# Reading a minibinder's interface with a GntR domain

The starting design is a 70-residue minibinder with three helices. Its first and third helices lie against a largely hydrophobic surface of the target, a GntR C-terminal domain-containing protein from Mycobacteriales.

Target sequence: MLDLVDFRLVVEPGAAAMAARDATLEQRQKLLDTVKSEANDTVQHSLQFHRELGVATNNGFMRTILTALHAVLEWQTKPQILSDYDQAESGAAHLAIAKAVSAGHATKAERLMREHLEQFRQVLEREGRLDDPIVPRPDADSAIQMPSSAWY

Starting design: MKYYSFEEIMEIFSELIDELKEVYESGDIEKFKEFRDFLKDFAKRTPDELLKIMLNAMIPELEKEIEKLQ

Predicted structure:
């Protein structure tokens, strides 16, 4: 769990800043519309917010990373493993970030995303969920080798 | 059936990101196709549902880039 939050802290604040600089007007409006509709189903709207943020970077590499990251997060946030992180507080953070992105405030968008993720870390620490397994423990024989150096 | 811990999934993701970076920097359609095919095979062979989810999320994004480069 800590590795996920640490990885998000490397990637997502920069993605928010990139979206603030590079998003089209249409992408900015769509991001705002997504977060304003979050009141009813924060898990699905949270996933849509992050997909729209990835699109708003206008960077295929960043979009690919964010799409994969948030597919993993969707698995983690299923009801039986969902953090007690308050959905209302998550929605408020997403709205603040979307407003900063829409206004073109790159430094603010970056800071707000970092603060959101640090608050999420603190919730996990208080709830004692940092070490909870999300998937069954692998057998020793299941290790999958990464591609050889021939890829490089 | 073999499953990875969450930490192992994130380590795999980090390694895939390093390769993805090189593929995107190359701009080479054949490198995109090779990596997409690797991800498809990897997703097909792994029994790990979380890893499948991660890999299957990346594949459509690579297909979009391949289509742009054709």
């Amino acid at each position: 769990m800590l590795d996920l939050v640490d990885f998000r802290l490397v990637v997502e604040p920069g993605a928010a800043a990139m979206a603030a600089r590079d998003a089209t007007l249409e992408q900015r409006q769509k991001l705002l519309d997504t977060v304003k509709s979050e009141a009813n189903d924060t898990v699905q709207h949270s996933l849509q917010f992050h997909r729209e943020l990835g699109v708003a970077t206008n960077n295929g590499f960043m979009r690919t990373i964010l799409t994969a990251l948030h597919a993993v997060l969707e698995w983690q946030t299923k009801p039986q493993i969902l953090s007690d992180y308050d959905q209302a507080e998550s929605g408020a953070a997403h709205l603040a970030i979307a407003k900063a992105v829409s206004a073109g405030h790159a430094t603010k968008a970056e800071r707000l995303m970092r603060e959101h993720l640090e608050q999420f870390r603190q919730v996990l620490e208080r709830e004692g969920r940092l070490d909870d397994p999300i998937v069954p423990r692998p057998d020793a024989d299941s290790a999958i080798q990464m591609p050889s150096s021939a890829w490089y | 059936m073999k499953y990875y811990s969450f930490e192992e999934i994130m380590e795999i993701f980090s390694e895939l990101i390093d390769e993805l970076k090189e593929v995107y920097e190359s701009g080479d359609i054949e490198k995109f196709k090779e990596f997409r095919d690797f991800l498809k095979d990897f997703a097909k062979r792994t029994p790990d549902e979380l890893l499948k989810i991660m890999l299957n999320a990346m594949i459509p994004e690579l297909e979009k880039e391949i289509e742009k480069l054709q």

Binder helix 1 covers target Phe7, Phe61 and Ile65, while helix 3 runs from target Trp75 to Arg63. The target's C-terminal tail touches the binder's first few residues and helices 1 and 2.

All structures and binding effects described here are computed, and none has been measured. Every edit is in the binder, and each variant is compared with the baseline, the best design up to that point.

## Helix 1 and the target's tail

What happens with E19Y and K44E? Glu19 rests against target Tyr152, while Lys44 has no lasting target contact.

Prediction: Binding is essentially unchanged, and the baseline stays. Tyr19 lies against target Trp151 instead, apparently trading one tail contact for another.

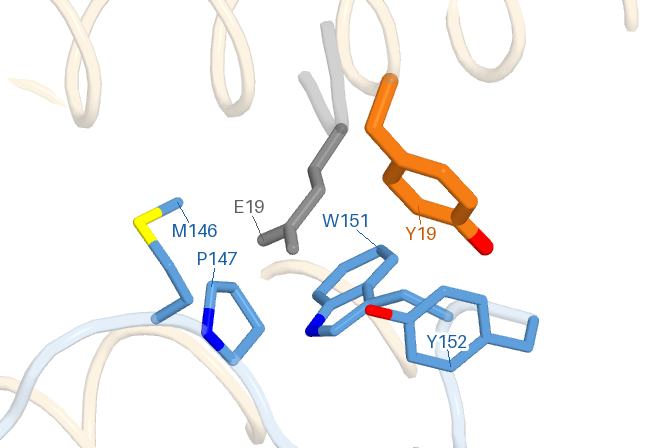
E19Y beside target Trp151 and Tyr152, with the old side chain gray, the new one orange and target residues blue. Here and below, any dashes link polar atoms that lie close in one sampled model; only those that persist from model to model count as bonds in the text.

How does the design respond to F13W, E15L and L51N? Phe13 sits on target Phe7, Ile65 and Ala68, Glu15 touches target Met146, and Leu51 has no steady partner.

Prediction: The modelled interface deteriorates. Trp13 reaches target Leu69 and Val72 but loses Ile65, Leu15 adds target Trp151, and Asn51 grazes target Gln145. The binder shifts, perhaps to accommodate the larger ring, and its Phe6 leaves target Ile134.

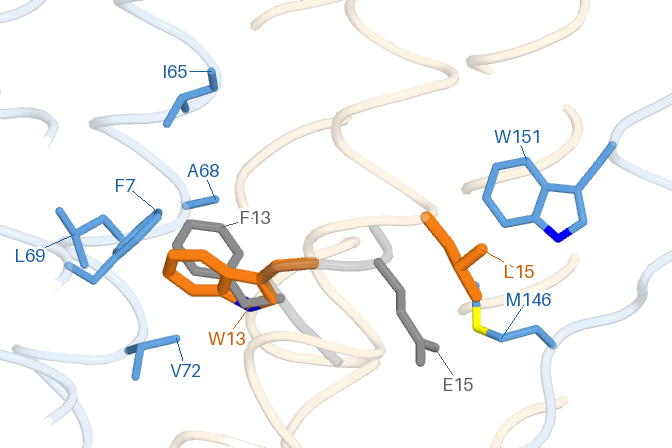
F13W and E15L with target Phe7, Ile65, Ala68, Leu69, Val72, Met146 and Trp151.

## The target helix from Gly60 to Trp75

What about L16R, E34F and A57V? Of the original residues, only Ala57 has a steady contact, with target Thr67.

Prediction: The set is computed to be strongly unfavorable, with no reliable placement of the binder. Branched valine may crowd a spot suited to alanine, though the other edits could disturb the binder's fold.

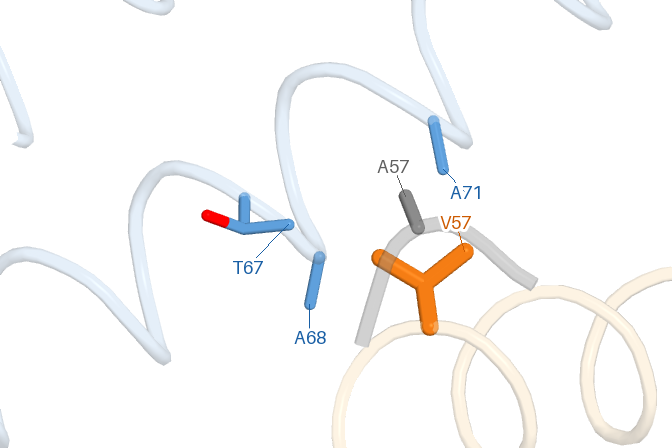
A57V near target Thr67, Ala68 and Ala71.

Where do F6N, E49K and E61A lead? Phe6 touches target Leu4 and Ile134, and Glu49 touches target Trp75. Binder Glu61 lies along target Thr64 and Thr67 and forms a salt bridge with target Arg63.

Prediction: Predicted binding is sharply reduced, and the binder's position becomes uncertain. Alanine cannot form that salt bridge, but the three effects cannot be separated.

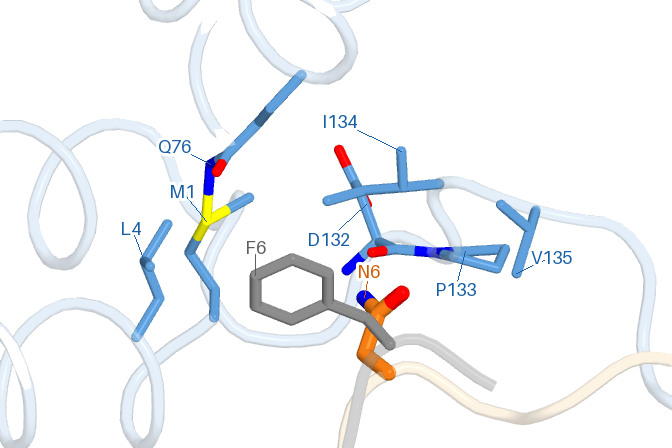
F6N near target Leu4 and Ile134, with the variant laid onto the earlier design's pose.

Suppose the edits are Y4S, L20H and Y24F? Tyr4 hydrogen-bonds to the backbone of target Ile144, and Leu20 touches target Phe61 and Thr64. Tyr24 lies over target Gly60 and Phe61, hydrogen-bonding to the Gly60 backbone and to Thr64.

Prediction: The variant is predicted to destabilize the complex severely, leaving no dependable pose. Phenylalanine lacks tyrosine's hydrogen-bonding hydroxyl, and histidine brings polarity to a hydrophobic contact. Either could contribute.

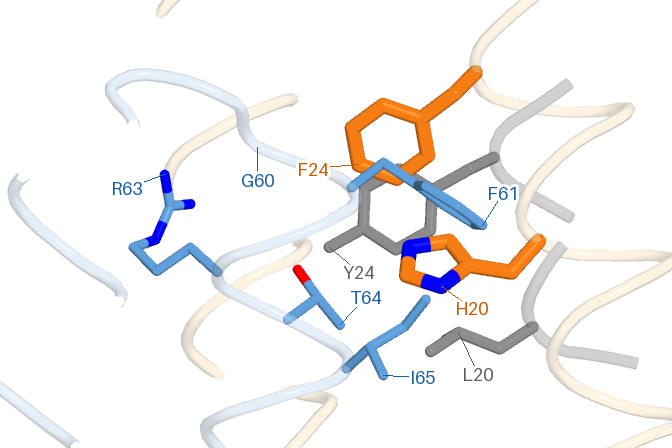
Y24F and L20H with target Gly60, Phe61, Arg63, Thr64 and Ile65.

What follows from E19Y, L20Y and E61I? These replace the binder's contacts with target Tyr152 (Glu19), Phe61 and Thr64 (Leu20), and Arg63 and the nearby threonines (Glu61).

Prediction: The modelled interface deteriorates badly, and no clear arrangement emerges. E19Y was tolerated earlier, so suspicion falls on extra bulk at position 20 or lost charge at 61.

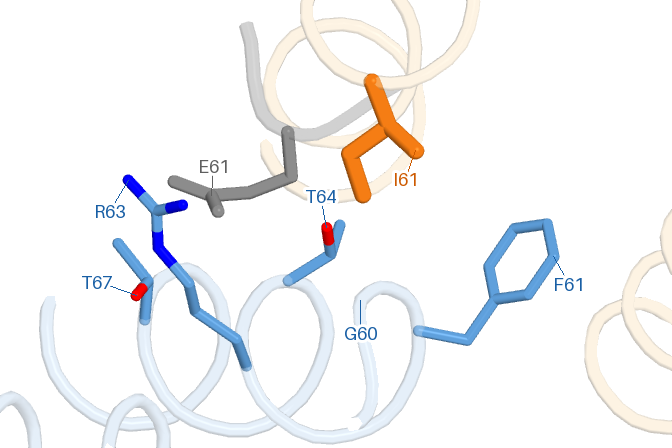
E61I near target Arg63, Thr64 and Thr67.

How do M1I, K21E and T46Q fare? Lys21 leans on target Phe61, while Met1 and Thr46 have no steady partners.

Prediction: The combination is computed to be about neutral and is not kept. Although the binder shifts, Glu21 still touches target Phe61, suggesting that this contact uses the side chain's carbons more than its charge.

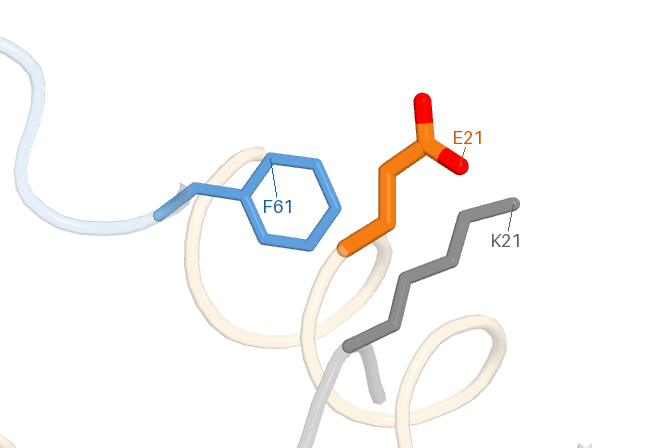
K21E beside target Phe61.

What if F6L is paired with A57V? Phe6 meets target Leu4 and Ile134, and Ala57 meets target Thr67.

Prediction: Predicted binding is greatly reduced, with no trustworthy pose. Both variants containing A57V fare this way, which supports crowding at position 57 without isolating it.

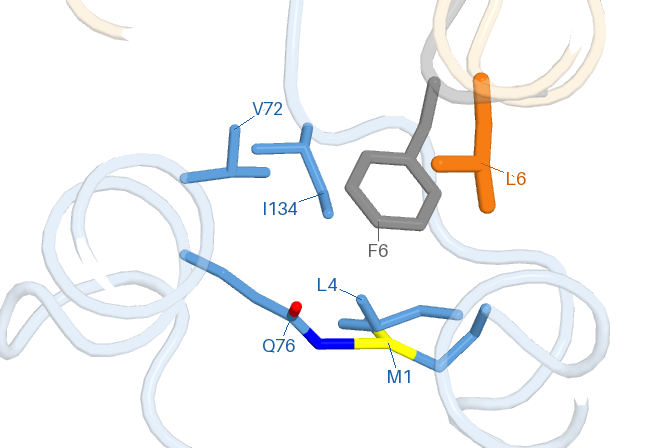
F6L near target Leu4 and Ile134, with the variant laid onto the earlier design's pose.

And M10V, K21I and M58G? Met10 touches target Phe7, Lys21 touches target Phe61, and Met58 covers target Thr64 and Ala68.

Prediction: These edits are computed to be highly unfavorable, and the binder finds no definite position. Shortening both methionines probably leaves gaps, and glycine may also loosen helix 3.

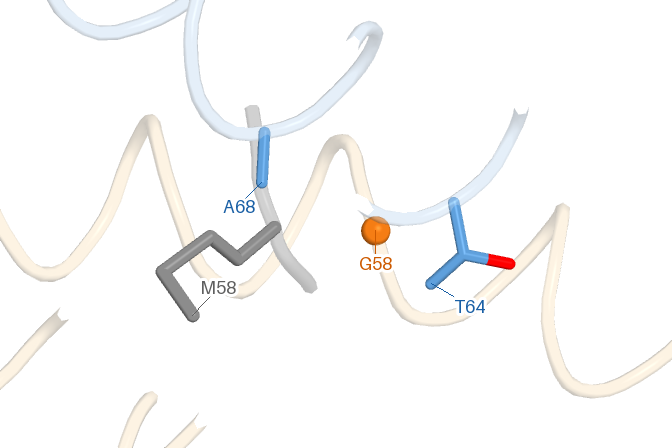
M58G near target Thr64 and Ala68.

## The binder's N-terminal end and helix 3

What comes of F6N, E15D and L50H? Phe6 touches target Leu4 and Ile134, Glu15 touches target Met146, and Leu50 nestles among target Val72, Trp75 and Val135.

Prediction: The modelled interface deteriorates. Asn6 keeps only target Ile134, Asp15 loses its contact, and His50 merely brushes leucine's former partners. The binder moves, taking Phe13 off target Ile65 and Ala68. Polar side chains seem a poor match for this hydrophobic region.

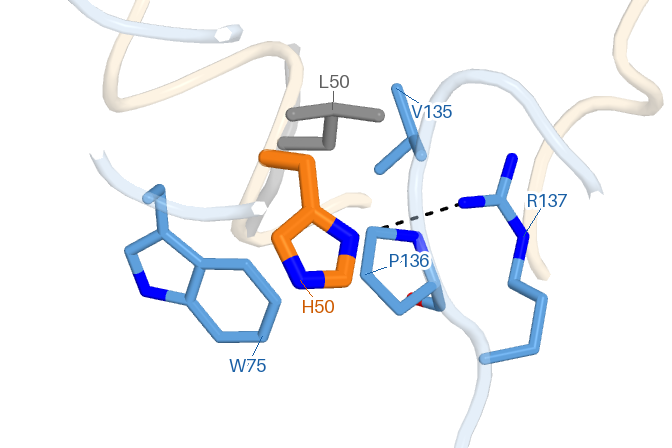
L50H near target Trp75, Val135, Pro136 and Arg137, with the old binder laid onto the new pose.

What is the effect of K2Y, K21Y and R45K? Lys2 touches target Ser142, Lys21 touches target Phe61, and Arg45 has no steady partner.

Prediction: Predicted binding is improved, and this variant becomes the baseline. In a shifted pose, Tyr2 skims target Ala143, Tyr21 lies against target Phe61, and Lys45 remains unengaged. An aromatic ring may suit Phe61 better than lysine does, but the contacts do not single out a cause.

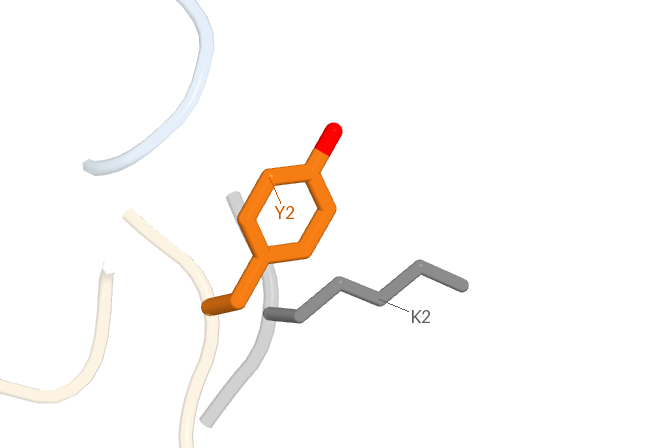
K2Y with the old binder laid onto the new pose, and no target residue close enough to be drawn.

How does this baseline respond to M1Y, E7H and M58H? Only Met58 has steady contacts, with target Thr64 and Ala68.

Prediction: The edits are predicted to destabilize the complex greatly, leaving the pose unresolved. Histidine, like glycine, may be unable to replace methionine's flexible hydrophobic packing.

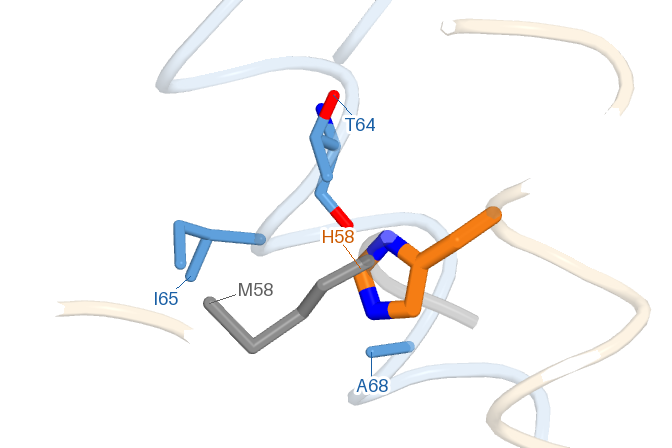
M58H near target Thr64, Ile65 and Ala68.

What do F6Y, E49D and I53M do? Phe6 now touches target Asp3, Leu4 and Ile134. Glu49 touches target Trp75, and Ile53 spans target Ala71 and Trp75.

Prediction: Predicted binding is reduced by a wide margin. Tyr6 keeps its neighbors and adds a hydrogen bond to the target Leu4 backbone, and binder Tyr4 gains one to target Arg137. However, Asp49 scarcely reaches Trp75 and Met53 loses Ala71. Poorer helix 3 packing may outweigh the new bonds, though the contacts hardly explain so large a drop.

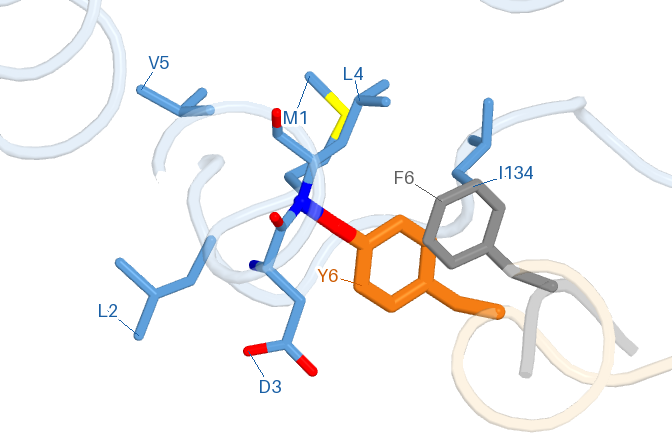
F6Y near target Asp3, Leu4 and Ile134.

## Target Arg63 and the surrounding surface

What happens with E7R and E65D? Glu7 has no steady partner, and Glu65 only grazes target Arg63 in this baseline.

Prediction: The pair is predicted to stabilize the complex and is carried forward. Asp65 forms a salt bridge with target Arg63, and Arg7 lightly touches target Asp3. Binder Glu61 gains a backbone hydrogen bond with Arg63, and binder Lys64 is no longer near that like charge. Better charge matching is a plausible reason, though neither edit is tested alone.

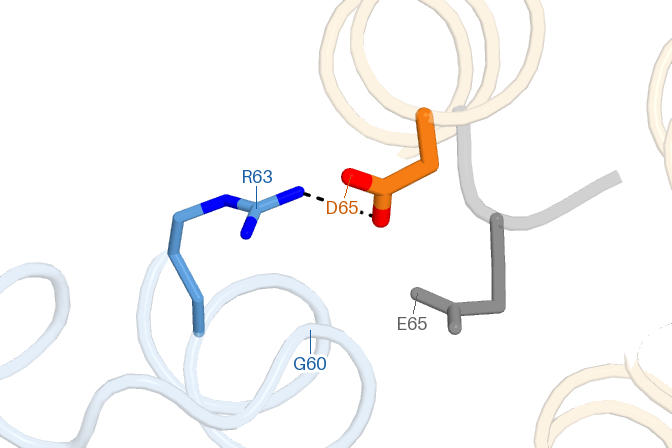
E65D near target Gly60 and Arg63.

What about F6A with I53V? Phe6 covers target Asp3, Leu4 and Ile134, while Ile53 covers target Ala71 and Trp75.

Prediction: Binding is about unchanged, so the baseline stands. Ala6 retains only Ile134, while Val53 keeps both partners. Binder Met10 gains target Ile134 and binder Leu50 gains target Trp75, perhaps compensating. The ring at position 6 appears dispensable here, so its removal may not explain the earlier losses.

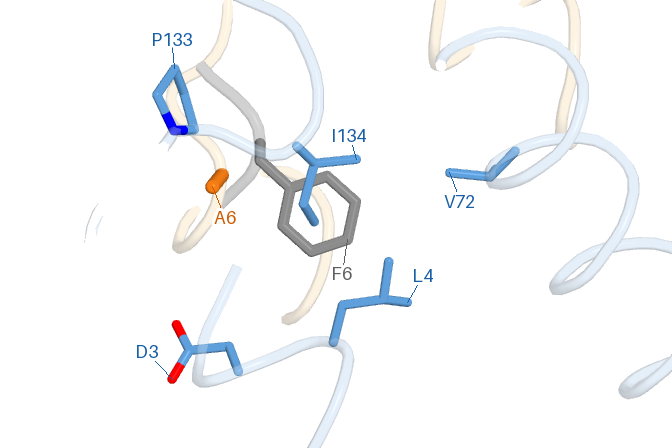
F6A near target Asp3, Leu4 and Ile134.

Where do E8Q and E61K take the design? Glu8 has no steady partner. Glu61 holds target Arg63 through a salt bridge and a backbone hydrogen bond, and touches target Thr64 and Thr67.

Prediction: The pair is computed to be very unfavorable, with no convincing pose. Lysine would put positive charge beside Arg63, making E61K the likelier cause.

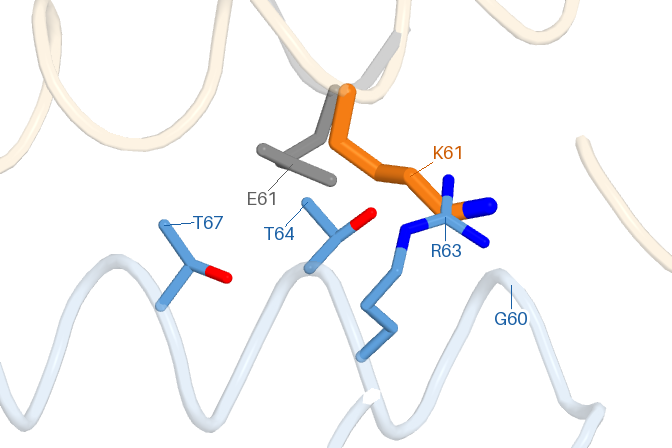
E61K near target Arg63, Thr64 and Thr67, with the variant laid onto the earlier design's pose.

How do E8D, Y21W and E49S compare? Tyr21 rests on target Phe61, and neither glutamate has a steady contact in this baseline.

Prediction: Predicted binding is reduced. Trp21 still touches target Phe61, Ser49 brushes target Pro138, and Asp8 stays unengaged. These contacts offer little explanation, although aspartate and serine generally support helices less well than glutamate.

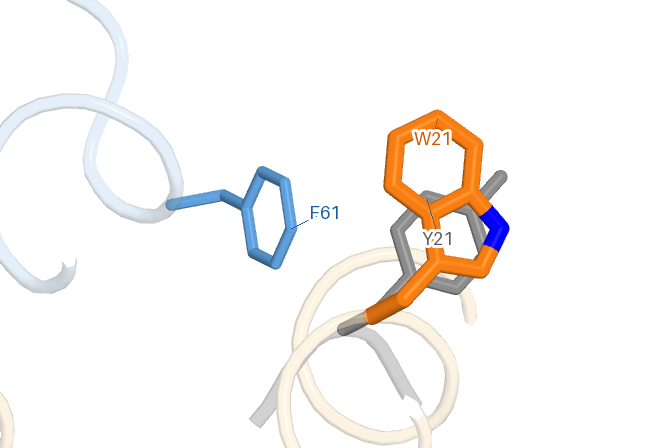
Y21W beside target Phe61.

What results from Y24F, I53V and E61K? Tyr24 hydrogen-bonds to target Gly60 and Thr64, Ile53 touches target Ala71 and Trp75, and Glu61 pairs with target Arg63.

Prediction: The modelled interface deteriorates drastically, and the binder cannot be placed reliably. I53V was tolerated before, which points toward the missing hydroxyl, the reversed charge, or both.

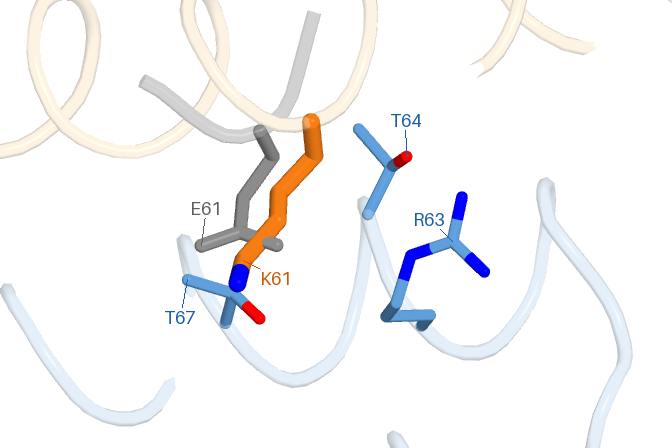
E61K near target Arg63, Thr64 and Thr67.

## The interface as a whole

The best design carries K2Y, E7R, K21Y, R45K and E65D. It is predicted to bind better than the starting design, with a confidently modelled interface.

Final design: MYYYSFREIMEIFSELIDELYEVYESGDIEKFKEFRDFLKDFAKKTPDELLKIMLNAMIPELEKDIEKLQ

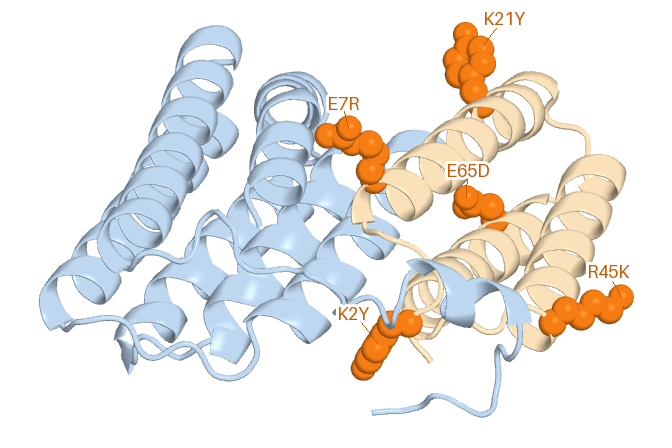
The final complex, with the target pale blue, the binder pale orange and side chains that differ from the start shown as orange spheres.

In this model, binder Tyr2 rests on target Trp75, Val135 and Pro136, and the initial contacts farther along the target's tail are gone.

The predictions favor a hydrophobic center. Binder Met10, Phe13 and Ile17 cover target Phe7, while Leu50, Ile53 and Met54 cover the patch around target Val72 and Trp75. Leu20, a small Ala57 and a flexible Met58 fit around target Thr64 and Thr67. Positions 6 and 53 tolerate alanine and valine, respectively, when changed together.

At the edge, the predictions favor tyrosine at binder position 21 against target Phe61, the Tyr24 hydroxyl for target Gly60 and Thr64, and acidic residues at binder positions 61 and 65 for target Arg63. Every variant replacing Glu61 has much weaker predicted binding.

The changes to avoid are removing or reversing that charge, dropping the Tyr24 hydroxyl, enlarging positions 13 or 57, and putting polar residues or glycine into the hydrophobic center. Because the edits come in groups, each of these preferences remains an inference.